Side-chain replacements in a minibinder for a nuclear transport factor 2 family protein

The target was a nuclear transport factor 2 family protein from Bacteroidota.

Target sequence: MTNKLITTAYNAFNARDIDAALATMTPNVRWPKAWEGDFVTGYDEIRDYWTRQWSEINPKVDPETITQLPNGRTEVTVHQVVKDLAGSIVFDGYVKHIFTITDNRIAAMEIAQIPENADL

Starting binder sequence: MENFLKAYEALSPEDQEEVRREQRRLEREARRRLEENGDPNAPRSFLMRLMFFLYAVGKRSGNDVSNFFSFF

Predicted complex (target, then binder):
Amino acid sequence: MTNKLITTAYNAFNARDIDAALATMTPNVRWPKAWEGDFVTGYDEIRDYWTRQWSEINPKVDPETITQLPNGRTEVTVHQVVKDLAGSIVFDGYVKHIFTITDNRIAAMEIAQIPENADL
Amino acid sequence: MENFLKAYEALSPEDQEEVRREQRRLEREARRRLEENGDPNAPRSFLMRLMFFLYAVGKRSGNDVSNFFSFF
């Protein structure tokens, strides 16, 4: 159930299907902005954030591992390949996402921090 | 900005200097494009290009900082 919800969100993003991605989320979902370090909240702000991003780059975000954490949240290891609009790869790497799920919908996403003691 | 700073701080002092040099170069380019061509997206494009440069510098030096960034 949770794995299908999460993979649906990634697949919708990769398909540029914003409505399908938002349908996996709560109305007040909290979502981080990439490298900027702040958050957006709710459907309209996510739509604006993703639309602006896709005007400059072409990311593909593939979940590879989904792991349930002891605190009830879900960790996903994600392979990210980003092309510029000319089609050249400008980023190819991994990140971990942490999801909070409420009522079978994504309520929050966080970028897992990997300091001296990464939180699982 | 926080994740960018964390990624930058994970780089060696030599690589950090290379990133700062590129930052100055990109700032001049962005200002020129805005003044000459009126490109309203010049400041945003500058930050994104600087982030990709930082990532590339780290990767070349064996310091992969990709885990600080999300495009989702």

Binding was never measured; all structures and outcomes described here are computed predictions.

The first variant, Ser45Gln, was predicted to enhance affinity. Ser45, in the binder's third helix, had only grazed target Glu56. The longer glutamine hydrogen-bonded to it, and binder Arg44 gained a salt bridge to the same glutamate. These gains apparently outweighed a lost backbone hydrogen bond between binder Met1 and target Glu36. This variant became the template.

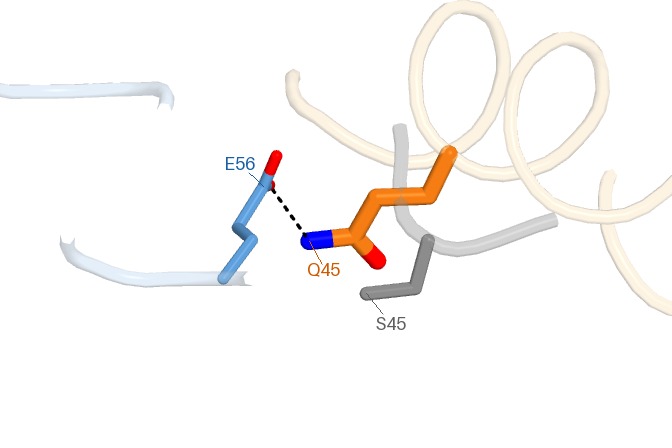
Ser45Gln beside target Glu56, with the old side chain gray, the new one orange and target residues blue. Throughout, dashed lines are the polar contacts of just the one model drawn; only those that persist from model to model count as bonds in the text.

Here Phe72Val lowered predicted binding. The binder's C-terminal phenylalanine filled a largely hydrophobic pocket formed by target Ala9, Tyr10, Phe13, Trp31, Trp50, Val61, His97, Phe99 and Met109. Valine kept the backbone hydrogen bond to Trp31 but packed only against Phe13, Trp31 and Val61, probably leaving the pocket underfilled. Phe72 was retained.

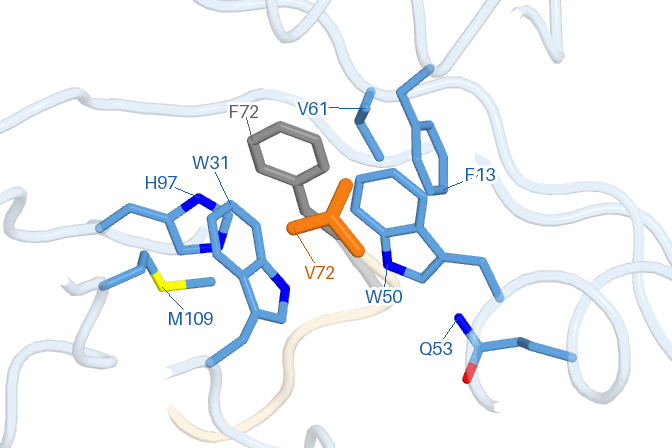
Phe72Val among target Phe13, Trp31, Trp50, Val61, His97 and Met109.

For Asn41Arg, the computed verdict was neutral. Asn41, in the third helix, had no steady target contact, and arginine merely brushed target Glu56. The template was unchanged.

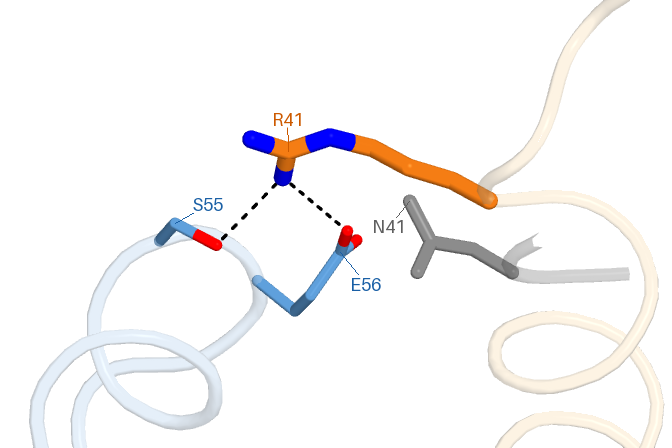
Asn41Arg near target Ser55 and Glu56.

Together, Arg44Leu, Phe68Met, Ser70Lys and Phe72Leu were predicted to be a large setback. The binder could not be placed reliably, so the new contacts were unknown. The replacements removed the charge that paired with target Glu56, a ring against target Ile114, the hydroxyl bonded to target His97 and the ring in the pocket. None could be blamed individually, and none was kept.

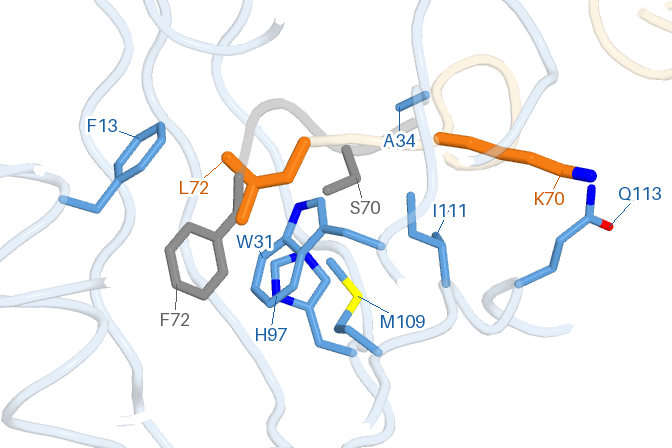
Phe72Leu and Ser70Lys with target Phe13, Trp31, His97, Met109 and Ile111.

The variant combining Glu2Gln, Arg44Lys, Met51Glu and Ser70Leu was predicted to lower affinity greatly, again with no dependable model of the complex. Glu2 had made no steady contact, and lysine preserved the charge at position 44. More plausible causes were a carboxylate where Met51 had lain against target Trp35 and Phe91, or loss of the Ser70 hydrogen bond to target His97. The template stood.

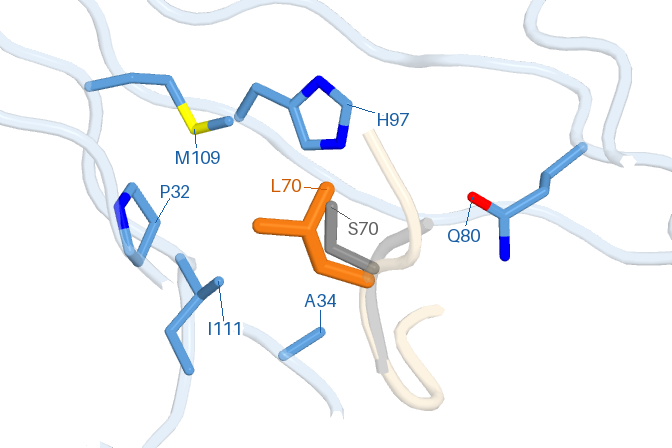
Ser70Leu with target Gln80, His97, Met109 and Ile111.

Here Leu47Ala kept predicted binding steady. Both side chains at this third-helix position made only glancing contact with target Trp35, suggesting that the leucine's bulk contributed little. The replacement was not adopted.

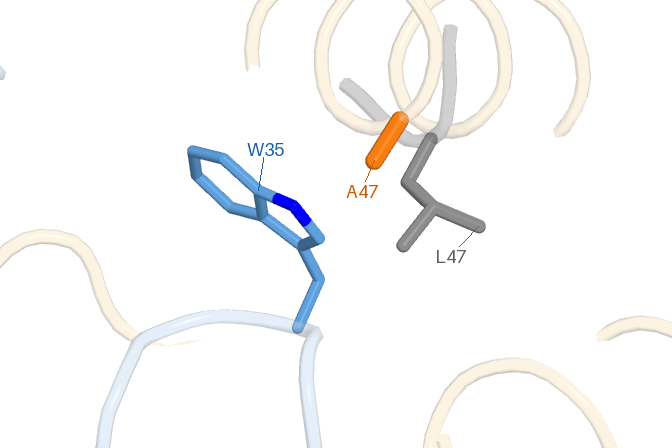
Leu47Ala beside target Trp35.

For Phe69Leu, the computed verdict was a large loss. Like the phenylalanine in this C-terminal loop position, leucine packed against target Phe91 and made a backbone hydrogen bond to target Gln80; it also touched target Trp35. These contacts did not explain the loss. The ring may have supported the surrounding interface, since binder Met48, Met51 and Ser66 lost packing against target Glu56, Phe91 and Gly93, respectively. Phe69 stayed.

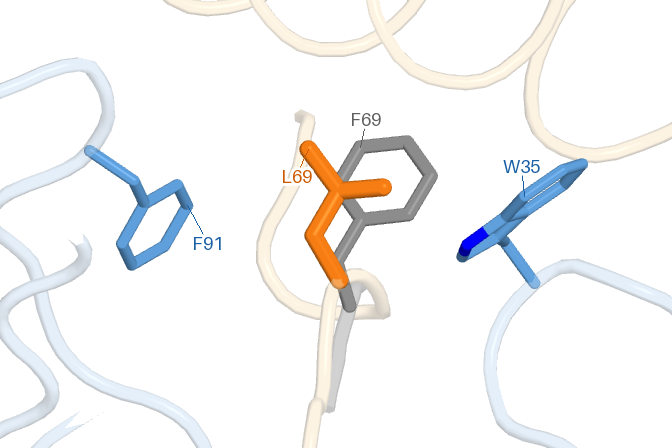
Phe69Leu with target Trp35 and Phe91.

The combination of Gln45Pro, Leu47Phe, Asn67Asp and Phe72Leu was, by prediction, a setback. Proline could not reproduce the hydrogen bond to target Glu56, and the Arg44 salt bridge also disappeared. Phe47 packed against target Trp35, Asp67 kept the backbone bond to target Tyr94, and Leu72 reached much of the pocket. Weaker engagement of Glu56 was one possible cause, but it was not isolated. The variant was discarded.

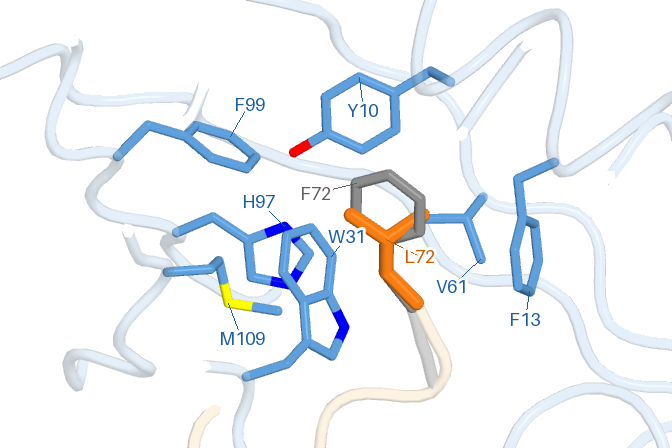
Phe72Leu among target Tyr10, Phe13, Trp31, Val61, His97, Phe99 and Met109.

The variant carrying Glu2Asp, Lys6Arg, Phe52Trp and Phe69Leu was classed as strongly affinity-lowering in the predictions. Neither Asp2 nor Arg6 held a target contact. In the third helix, Trp52 kept the packing against target Val82, Val90 and Phe91 but lost Ile57, and the bond from Gln45 to target Glu56 vanished. Phe69Leu, already costly alone, could have accounted for the result. Nothing was carried forward.

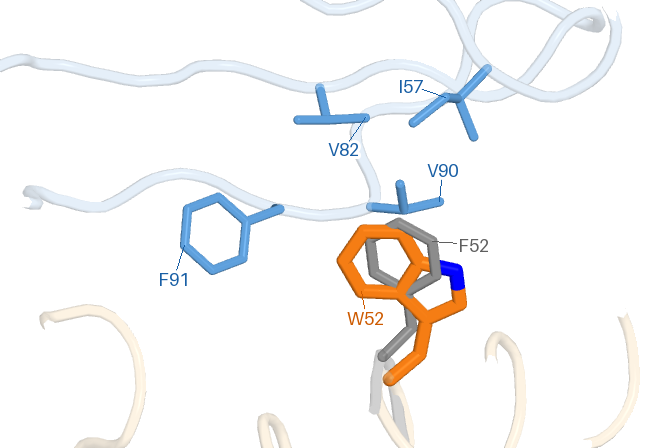
Phe52Trp with target Ile57, Val82, Val90 and Phe91.

Here Phe72Trp reduced predicted binding. Tryptophan retained most pocket contacts but lost those with target Trp50 and Met109. The larger indole presumably fitted less well, so added bulk was no substitute for a matching shape. The template kept Phe72.

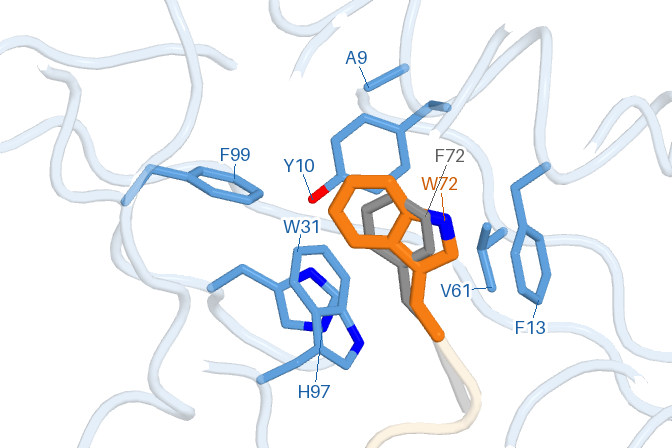
Phe72Trp among target Ala9, Tyr10, Phe13, Trp31, Val61, His97 and Phe99.

For Phe52Tyr, the computed verdict was a loss. Tyrosine still packed against target Val90 and Phe91 but no longer against Ile57 or Val82, suggesting that a hydroxyl was poorly accommodated on this nonpolar patch. Binder Gln45 lost its bond to target Glu56, and binder Phe71 left target Pro59. New contacts near the binder's N-terminus evidently did not compensate, and Phe52 remained.

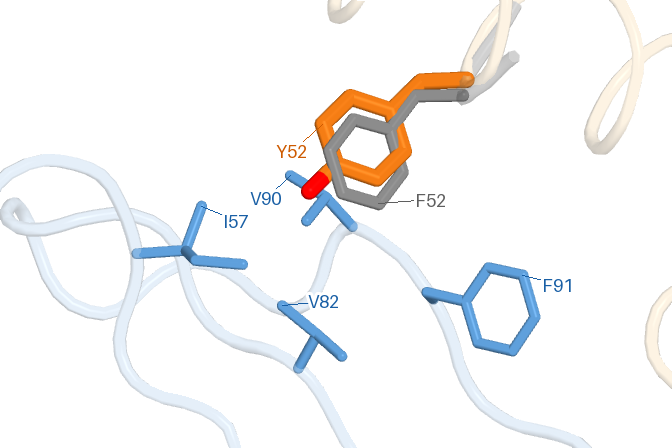
Phe52Tyr with target Ile57, Val82, Val90 and Phe91.

Taken together, Glu2Trp, Lys6Arg, Phe71Thr and Phe72Tyr were expected to be a major setback. Trp2 packed against target Gln113, while Arg6 only skimmed target Glu116. In the binder's tail, Thr71 kept its backbone bonds and added a hydrogen bond to target Gln80, but gave up the ring's packing against target Trp35, Pro59, Val82 and Phe91. Tyr72 lost target Ala9 and Met109. Reduced hydrophobic packing was a likely cause, although the replacements could not be separated. None was adopted.

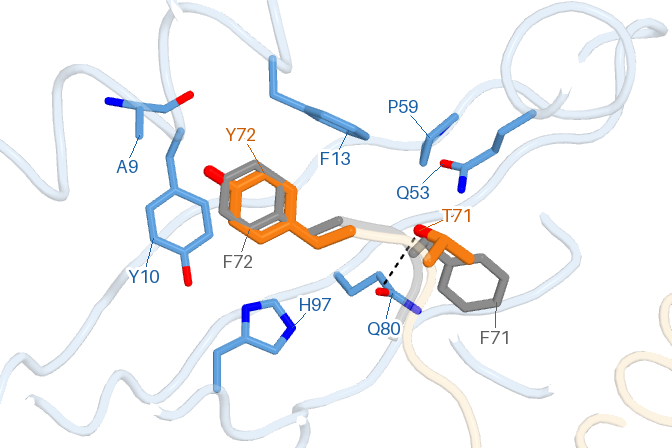
Phe72Tyr and Phe71Thr with target Ala9, Tyr10, Phe13, Gln53, Pro59, Gln80 and His97.

Variant Phe72Leu, now alone, was predicted to preserve affinity. Leucine lost target Ala9 and Trp50 but, unlike valine, still reached Tyr10, His97, Phe99 and Met109. The pocket thus seemed to need a well-fitting hydrophobic group, not necessarily an aromatic one, and the earlier losses involving Leu72 probably depended on the accompanying replacements. The template was left as it was.

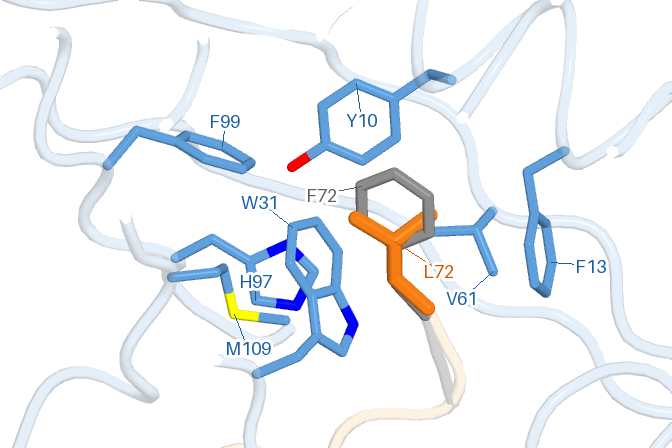
Phe72Leu with target Tyr10, Phe13, Trp31, Val61, His97, Phe99 and Met109.

Here Lys6Arg, Met48Leu, Asn63Val and Asn67Pro together raised predicted binding. In the first helix, Lys6 had scarcely met target Gln113; arginine hydrogen-bonded to it and to the backbone of Ile114, and packed against Ile114 as well. Leu48 kept target Trp35 and Ile57 but lost Glu56, and Val63 came into slight contact with target Leu120. Pro67 traded a backbone hydrogen bond with target Tyr94 for packing against Ile114, and its ring may have stiffened the binder's loop. No single replacement could be credited, particularly as Arg6 had lacked these bonds in earlier combinations. This variant became the template.

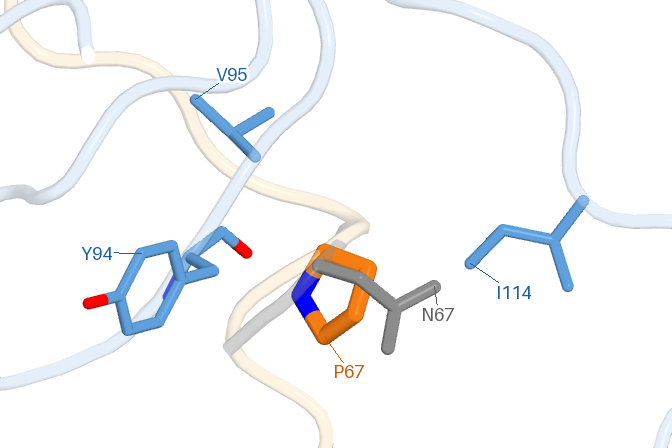
Asn67Pro with target Tyr94, Val95 and Ile114.

For Leu48Val, Phe52Met, Tyr55His and Phe69Leu combined, the computed verdict was a large loss. The shorter Val48 lost target Trp35, whereas Met52 still covered the nonpolar patch. His55 kept target Phe91 but lacked the tyrosine's packing against Val90 and its hydrogen bond to the Asp92 backbone. Leu69 kept the contacts of Phe69, yet it had been damaging alone in the previous template, so the other replacements' share was uncertain. All were dropped.

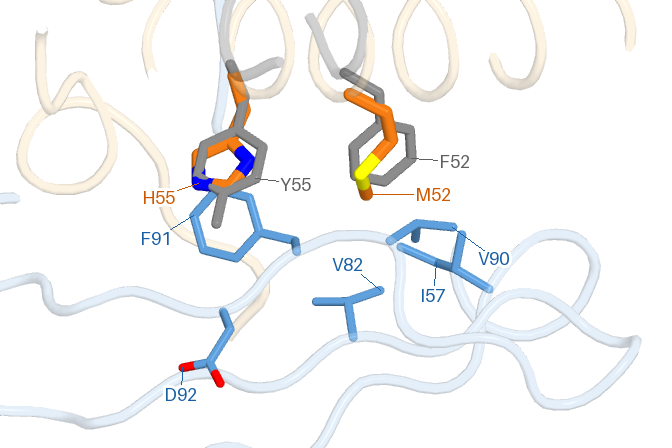
Phe52Met and Tyr55His with target Ile57, Val82, Val90, Phe91 and Asp92.

Asn41Arg, repeated in the new template, was predicted to make little difference. Where asparagine had just brushed target Glu56, arginine formed a salt bridge, and it also hydrogen-bonded to the backbone of target Ser55. However, binder Arg6 lost its bond to the target Ile114 backbone, and binder Arg44 left target Glu36. These changes may have offset one another, and Asn41 was kept.

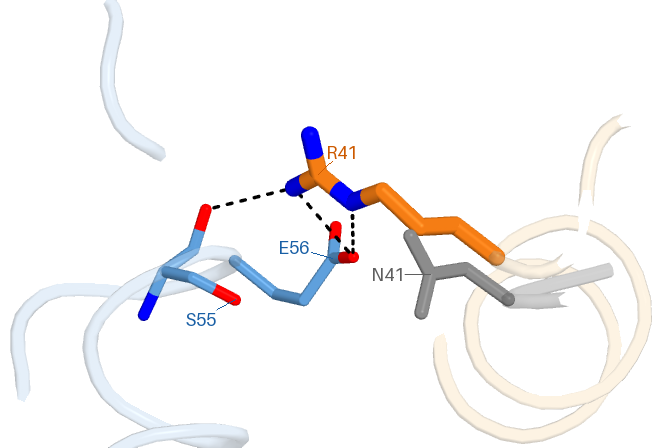
Asn41Arg with target Ser55 and Glu56.

The best design carried Lys6Arg, Ser45Gln, Met48Leu, Asn63Val and Asn67Pro. Its interface was modelled with confidence, and its predicted binding was far better than that of the starting design.

Final binder sequence: MENFLRAYEALSPEDQEEVRREQRRLEREARRRLEENGDPNAPRQFLLRLMFFLYAVGKRSGVDVSPFFSFF

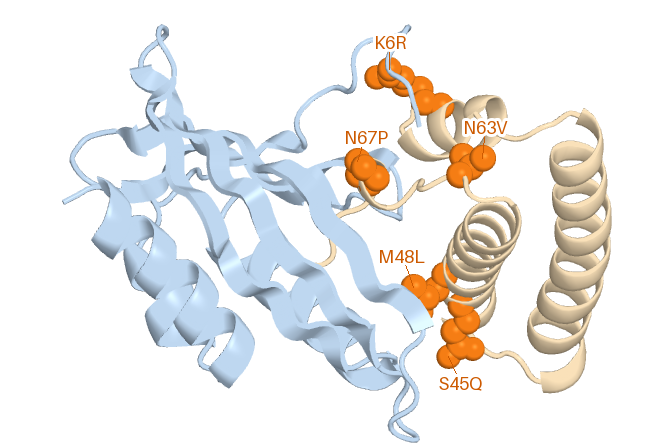
The final complex, with the target pale blue, the binder pale orange and the side chains that differ from the start as orange spheres.

Overall, the predictions favored a binder anchored by its hydrophobic tail. Position 72 needed phenylalanine or leucine in the pocket around target Phe13, Trp31 and Met109. Phe69 was preferred against target Phe91, while Phe71 spanned target Trp35, Ile57, Pro59, Val82 and Phe91. Along the third helix, Leu48, Met51, Phe52 and Tyr55 covered the nonpolar surface of target Trp35, Ile57, Val90 and Phe91. Glutamine was favored at position 45, where it bonded to target Glu56. The hydroxyls of Tyr55 and Ser70, and the pairing of Arg6 and Pro67 with target Ile114, also appeared worth keeping, although these positions were changed only in combinations.

The predictions argued against valine or tryptophan at position 72, leucine at 69 and tyrosine at 52. Less certainly, they discouraged a charge at 51, a small polar residue at 71 and proline at 45. Arginine at 41 and alanine at 47 were tolerated but offered no predicted advantage.